# Exploring a minibinder interface on a GYF domain-containing protein

The target is a GYF domain-containing protein from Verrucomicrobiota, possibly one domain of a longer chain. Its site combines strands, loops and helices, with both nonpolar and charged side chains.

Target sequence: MPQTDNPVNWYLKKHENGEVFGPIHLSKIQEWARSAHVNPQDMLSPDNVVWTKAPMVADMKMDWLVVVGEDLLYGPTTAGALIEFYRMEEITPDTLLINSCTGEWVALRDTAFFQEAMAAPKEEEVPAGTFFDKLELPTKGNIRFNLQKRVRELETSLLDKRRRLMAAEETIAKMEVRIKELEDRIKDFSGLRTKN

Starting 92-residue minibinder: EEVLLRLKLSEEGLEKLRSKRGFKYIFLAADGATDEEMAKDFKEVASSDFSPEEKNDFIKAIALAMNGPITKARVEVRKEGELYVIEIVREE

Predicted complex (target, then binder):
């Protein structure tokens, strides 16, 4: 299938604050993902109506998970974002990754993309020529902050589920009383009708 | 309307999914599975005979469910050509 142009009506919705970017070309959102400006729980939409998690859009190439602790994962994210996280000192060359295409574990230092990034010539600092482009960027990802936010979200959801469970238990108890009352009335009625 | 997760499976892949315990969490929207159980599901998927594309979808779906908000969701299934598309859609 030839795909010479992506739709120009793509939208990005940030999970953290609900901020929406677009309409823009999908290739721009891909560029943002490669520089860690698209986070795992962010949503994409080609029509601003139906939203899909960014990693589930195949063209985003968000095929990497980061093992950040015992049974703790960050991702899915892009290889480019991982290089950014390394340069921000959030991960190390010994950090274990999981490739979502294979399920295989590999250390960051052993990936081709890391070795290529570390072998690249050093860039000299060049003054930014597009100040306004920097003002239009979505919020950059941060692994530690994202996980802390996730913990808070889980705690809030747990409290809400506990509240809902208690309400459901109360409803069930009321229904049980009503059922018992109705059963007793049916029994009394049947006893009257079945007189010896 | 939010599609939280999307999977595209061949008929063979769908039958494999039906025979596996490991994906119940993404269909139940965080029905209390432990991180240990989810780690076991990663290993089961990785060692399976799913295609790379199917593994990619499954592993991403499990990771997102482990780290995503817990919300009410429904499962929708449709056929597109020879593939089954399974979507987990947020209920309002």

Every structure and binding outcome here is computed rather than measured. Each variant is built on the working design, the best so far, and compared with it. Replacements are always in the binder, and the residues they contact are the target's.

## 1. K55L/L64Y

Binder K55 grazes target S100, C101 and T102, while L64 rests against K53, P55, M56 and P76. Does K55L/L64Y tend to improve or spoil binding?

Result: It is predicted to spoil it badly, and no reliable pose emerges. Tyrosine may be too bulky for leucine's largely nonpolar niche, though K55L could contribute.

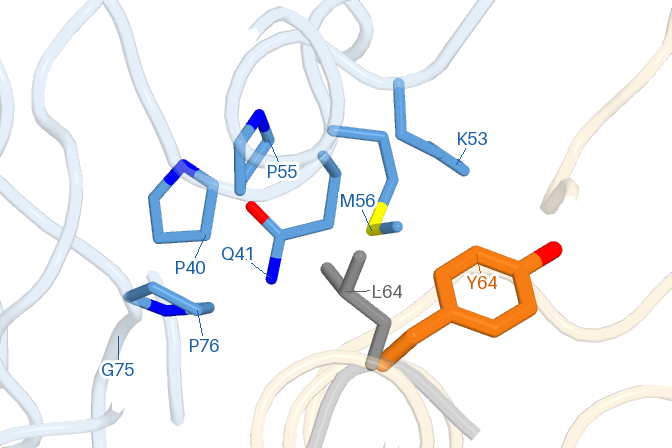
L64Y near target K53, P55, M56 and P76, with the old side chain gray, the new one orange and target residues blue. Only one of the repeated predictions is pictured each time, with dashes for its possible hydrogen bonds; some don't hold up in repeat predictions, and the text doesn't count them.

## 2. E2D/N56E/L64Q/I70V

Binder E2 forms a salt bridge with target K13, N56 hydrogen-bonds to S100, L64 occupies its niche and I70 touches S157. Are these replacements likely to reinforce the interaction?

Result: No, they likely undermine it severely, leaving the placement uncertain. Polar glutamine may suit the niche poorly, but the effects cannot be separated.

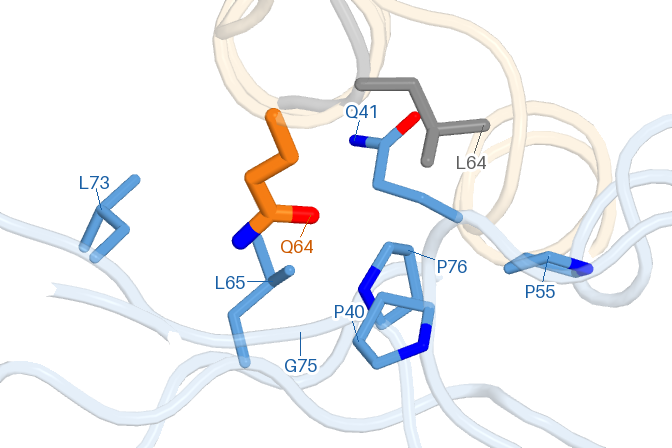
L64Q, overlaid on the earlier pose, near target P40, P55 and P76.

## 3. L5K/L64F

Binder L5 brushes target M56, which L64 also contacts. Does L5K/L64F improve or worsen binding?

Result: It greatly worsens predicted binding, with no dependable pose. Phenylalanine is nonpolar, so shape may matter at 64, although the new lysine could also be responsible.

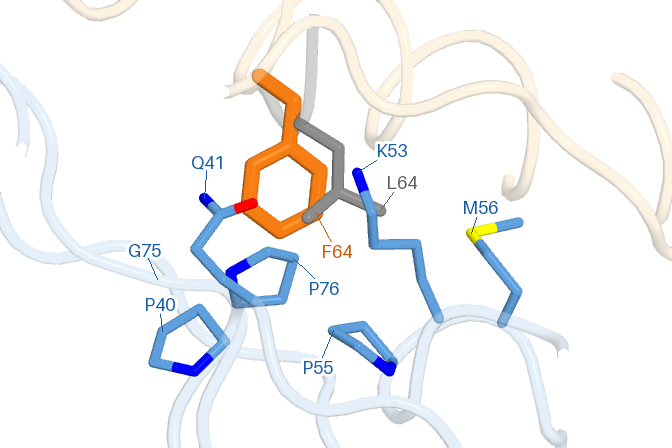
L64F near target P55, M56 and P76.

## 4. N56Y/G68M

Binder N56 hydrogen-bonds to target S100, and the G68 backbone to R150. Is N56Y/G68M expected to keep, gain or lose binding?

Result: It is expected to lose a great deal, and its pose is unresolved. Either larger side chain might disturb these close polar contacts.

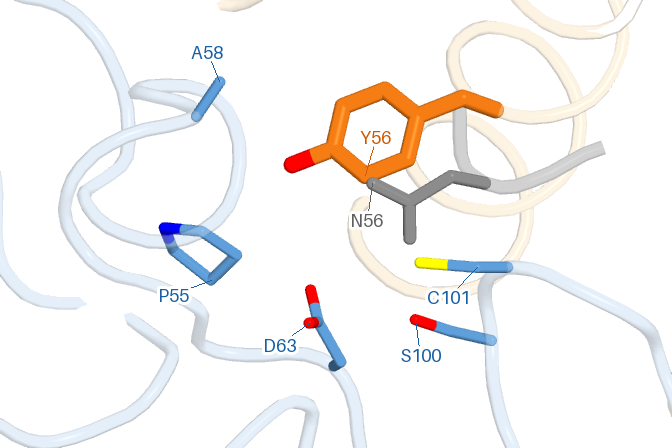
N56Y near target D63, S100 and C101.

## 5. K55Y/L64Y/M66Q/K72R

Binder K55 skims the target's S100 loop, L64 lies against P55 and P76, the M66 backbone bonds to R150, and K72 grazes R164. Is this combination deleterious?

Result: Yes, strongly so in the prediction, which finds no convincing pose. L64Y recurs, making crowding plausible but unproven.

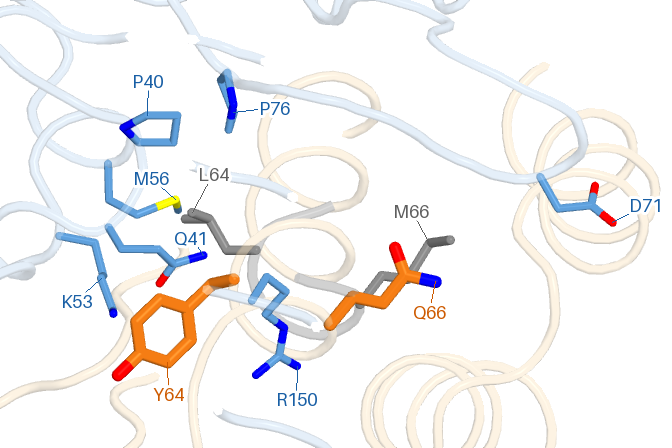
L64Y and M66Q, overlaid on the earlier pose, near target M56, P76 and R150.

## 6. E1R/D35I/A61K/L64F

Binder E1 makes a backbone bond with target W51, D35 touches D71, A61 brushes M56, and L64 sits beside P76. Do these replacements tend to improve or spoil binding?

Result: They are predicted to spoil it severely, without a trustworthy pose. An aromatic ring at 64 is again one suspect among several.

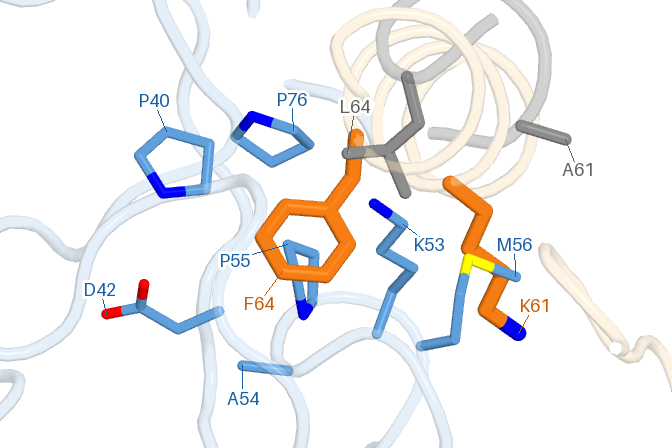
L64F and A61K, overlaid on the earlier pose, near target K53, P55 and M56.

## 7. L4I/K55Y/I70L/K72E

Binder L4, K55 and K72 lightly touch target K53, the S100 loop and R164 respectively, while I70 contacts S157. Is the interaction likely to be reinforced?

Result: No, it is likely undermined. Binder Y55 lies along target S100 to G103, but the pose shifts, I4 and L70 lack steady contacts, and bonds to K13, W51 and T52 disappear. Those losses may outweigh the added packing.

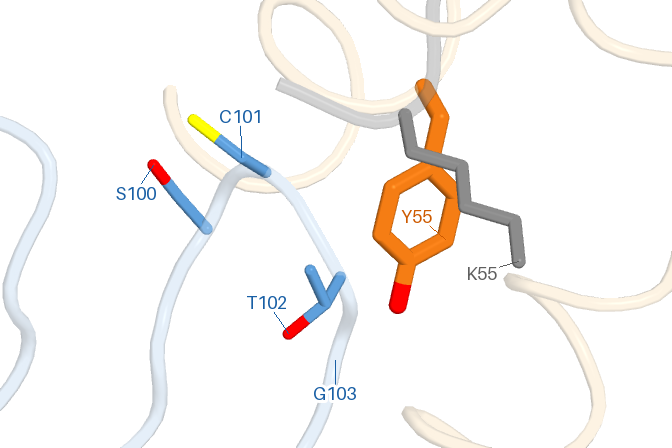
K55Y beside target S100, C101, T102 and G103.

## 8. V3G/F42I

The binder's V3 backbone pairs with target W51, and F42 leans on L65 and L73. Does V3G/F42I improve or worsen binding?

Result: It improves predicted binding and becomes the working design. Both new residues touch the target only lightly, and binder E2 loses its salt bridge. However, binder L4 gains backbone hydrogen bonds with W51 and K53, and L5 packs against K53. Glycine's flexibility may let this strand settle, though F42I could share the credit.

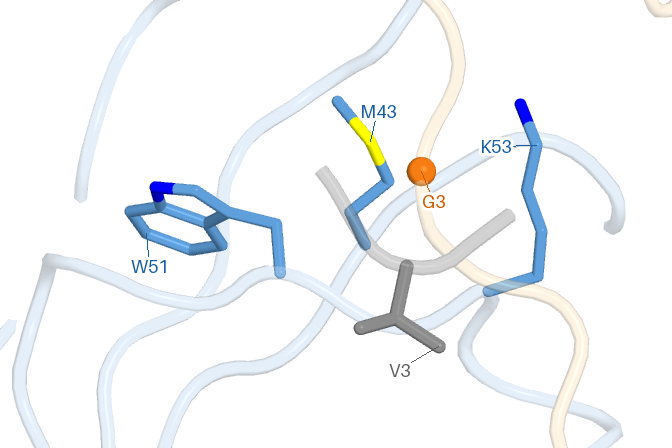
V3G near target M43, W51 and K53, with the old binder overlaid on the new pose.

## 9. L5I/D35V

Binder L5 now contacts target K53 and M56, and D35 lies against D71. Is L5I/D35V expected to keep, gain or lose binding?

Result: It is expected to gain, and both replacements are carried forward. Binder I5 retains M56, V35 reaches L72 as well as D71, and R6 gains V50, although the L4 bond to W51 goes. Removing a negative charge beside target D71 plausibly helps, but neither replacement is tested alone.

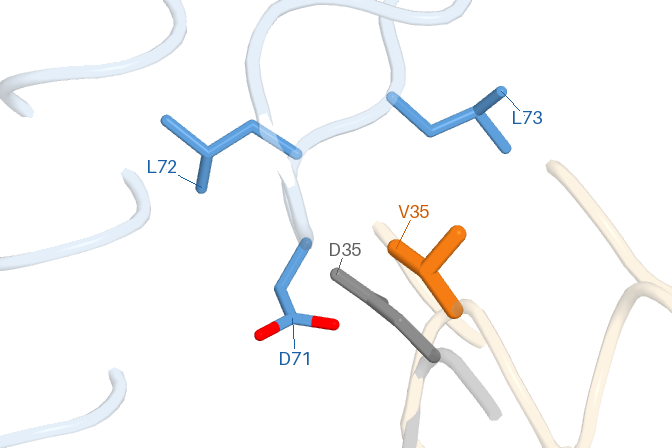
D35V beside target D71, L72 and L73.

## 10. I42E/I59L/A61R/G68E

Binder I42 contacts target I98 and G103, I59 rests on S100, A61 grazes M56, and the G68 backbone bonds to R150. Is this combination deleterious?

Result: Yes, the predicted harm is large and no pose is credible. Placing a charge against nonpolar target I98 is one possible cause.

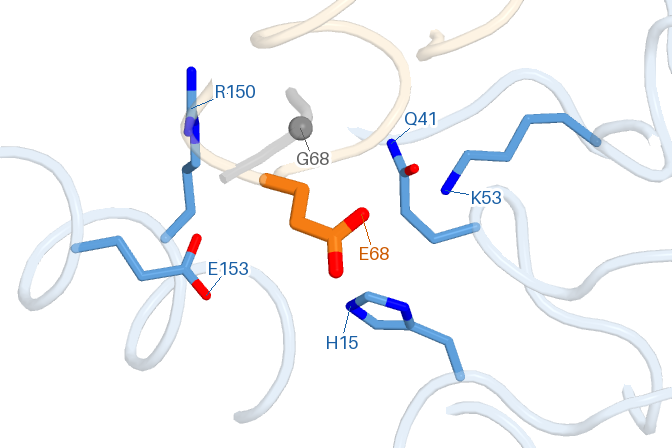
G68E, overlaid on the earlier pose, near target H15, K53 and R150.

## 11. R6K/L64H

Binder R6 lies on target V50 and T52, and L64 on K53, P55, M56 and P76. Does R6K/L64H tend to improve or spoil binding?

Result: It is predicted to spoil it. Binder K6 keeps only T52, and H64 only K53. Losing the prolines and methionine suggests that a polar ring fits here less well than leucine, though R6K may add to the cost.

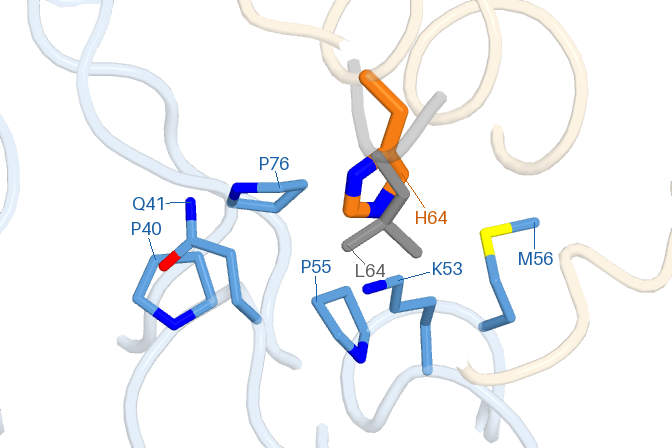
L64H near target K53, P55, M56 and P76.

## 12. G3L/P52L

Binder G3 just reaches target K53, and P52 brushes C101. Is G3L/P52L likely to reinforce the interaction?

Result: No, it likely undermines it greatly. Binder L3 gains packing with V50 and backbone bonds with W51 and T52, but R6 loses its packing there. L52 still only brushes C101. Leucine at 3 may displace the strand, though the contacts do not readily explain so large a drop.

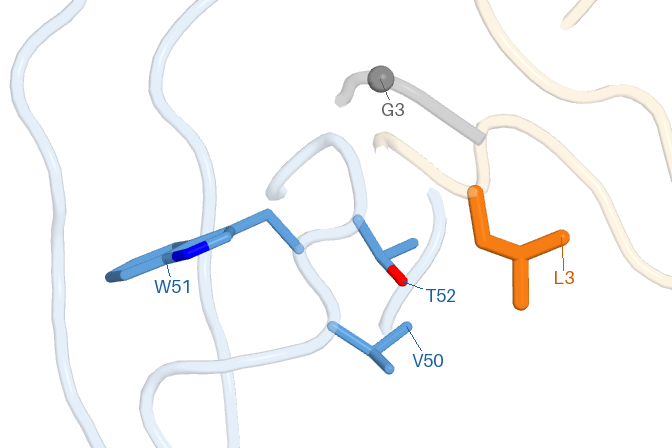
G3L beside target V50, W51 and T52, with the old binder overlaid on the new pose.

## 13. D57F/I59Y/L64E/K72E

Binder D57 and L64 both contact target M56, I59 touches S100, and K72 sits near the like-charged R164. Do these replacements improve or worsen binding?

Result: They worsen predicted binding sharply, leaving no settled pose. Burying glutamate in the leucine niche, or crowding from the new rings, could outweigh any relief of charge repulsion.

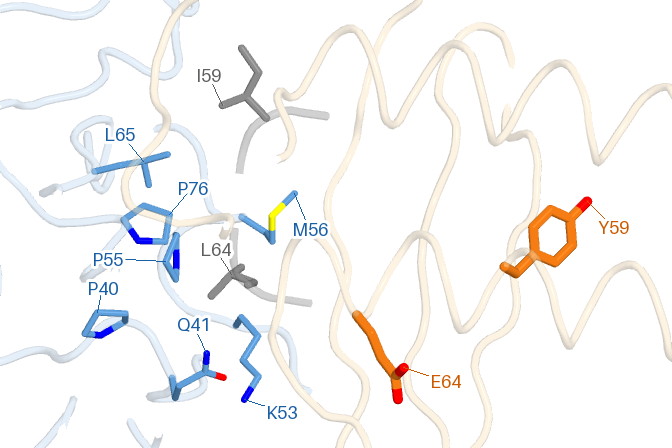
L64E and I59Y, overlaid on the earlier pose, near target P55, M56 and P76.

## 14. E1P/D57A/N67Q/G68D

Binder E1 has no steady contact, D57 touches target M56, N67 skims Q41, L73, G75 and R150, and the G68 backbone bonds to R150. Is this variant expected to keep, gain or lose binding?

Result: It is expected to gain, and becomes the working design. Binder Q67 packs against L73 and Y74, hydrogen-bonds to the G75 backbone, and bonds to R150 through its own backbone. D68 forms a salt bridge with K53. P1 remains disengaged and A57 only grazes M56. Glutamine's reach and aspartate's complementary charge are plausible reasons, though neither is isolated.

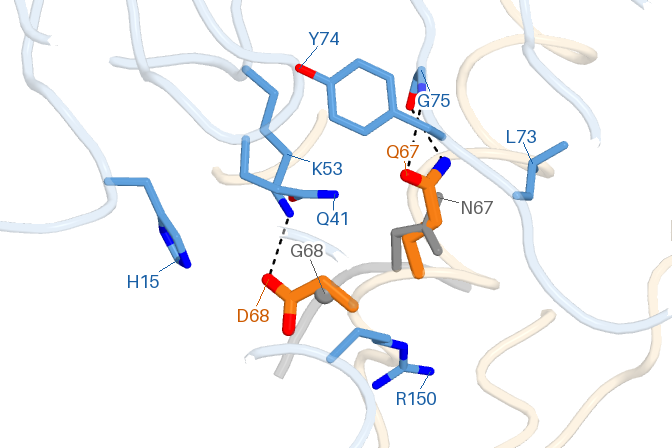
N67Q and G68D near target K53, L73, Y74, G75 and R150.

## 15. R6H/I59Y

Binder R6 packs against target V50 and T52, with a backbone bond to T52, while I59 rests on S100. Is R6H/I59Y deleterious?

Result: Yes, markedly so in the prediction. Binder H6 holds T52 but loses V50. Y59 spreads over S100, T102 and G103, while binder N56 loses its hydrogen bond to D63. The larger ring may disturb that polar network, or the shorter side chain at 6 may be costly.

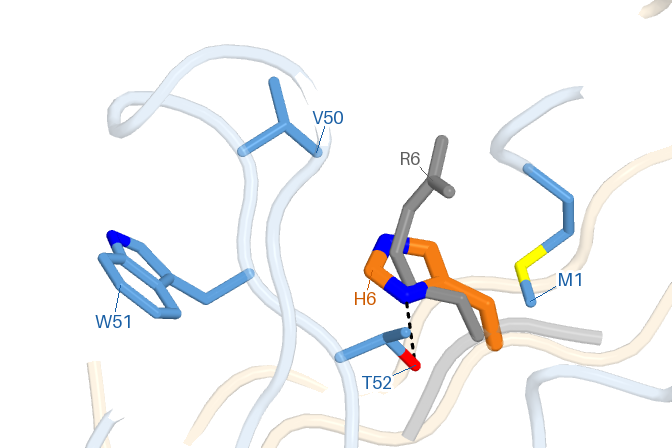
R6H near target V50, W51 and T52.

## The final design

The best design is variant 14, carrying E1P/V3G/L5I/D35V/F42I/D57A/N67Q/G68D. It is predicted to bind far better than the start, with a confidently modelled interface.

Final sequence: PEGLIRLKLSEEGLEKLRSKRGFKYIFLAADGATVEEMAKDIKEVASSDFSPEEKNAFIKAIALAMQDPITKARVEVRKEGELYVIEIVREE

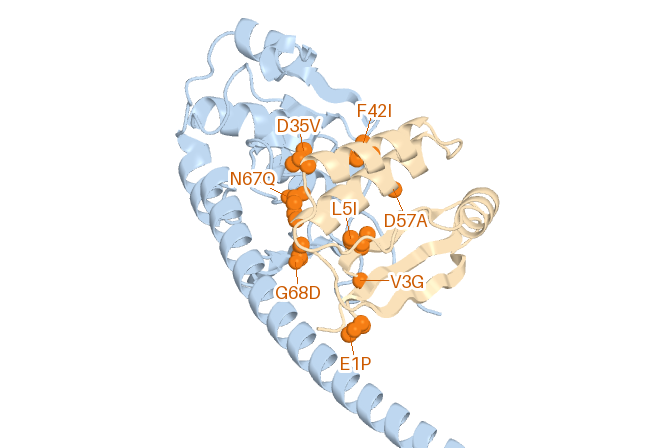
The final complex, with the target pale blue, the binder pale orange and side chains that differ from the start as orange spheres.

## What this target wants

The predictions favor a core built on the binder's third helix. Leucine at 64 nestles among target P40, K53, P55, M56 and P76, while lysine at 60 pairs with D63. A compact polar side chain at 56 bonds to D63 and S100, flanked by isoleucine at 59. Glutamine at 67 reaches target L73 to G75, and aspartate at 68 meets K53.

Around this core, they favor glycine at binder position 3, a backbone bond from 4 to target K53, aliphatic residues at 5 and 7 against M56, and arginine at 6 along V50 and T52. Valine at 35 and isoleucine at 42 add nonpolar contacts.

They disfavor aromatic, polar or charged replacements at 64, tyrosine at 59, and extra contacts gained at the expense of existing ones. Because every variant combines replacements, these preferences remain inferences.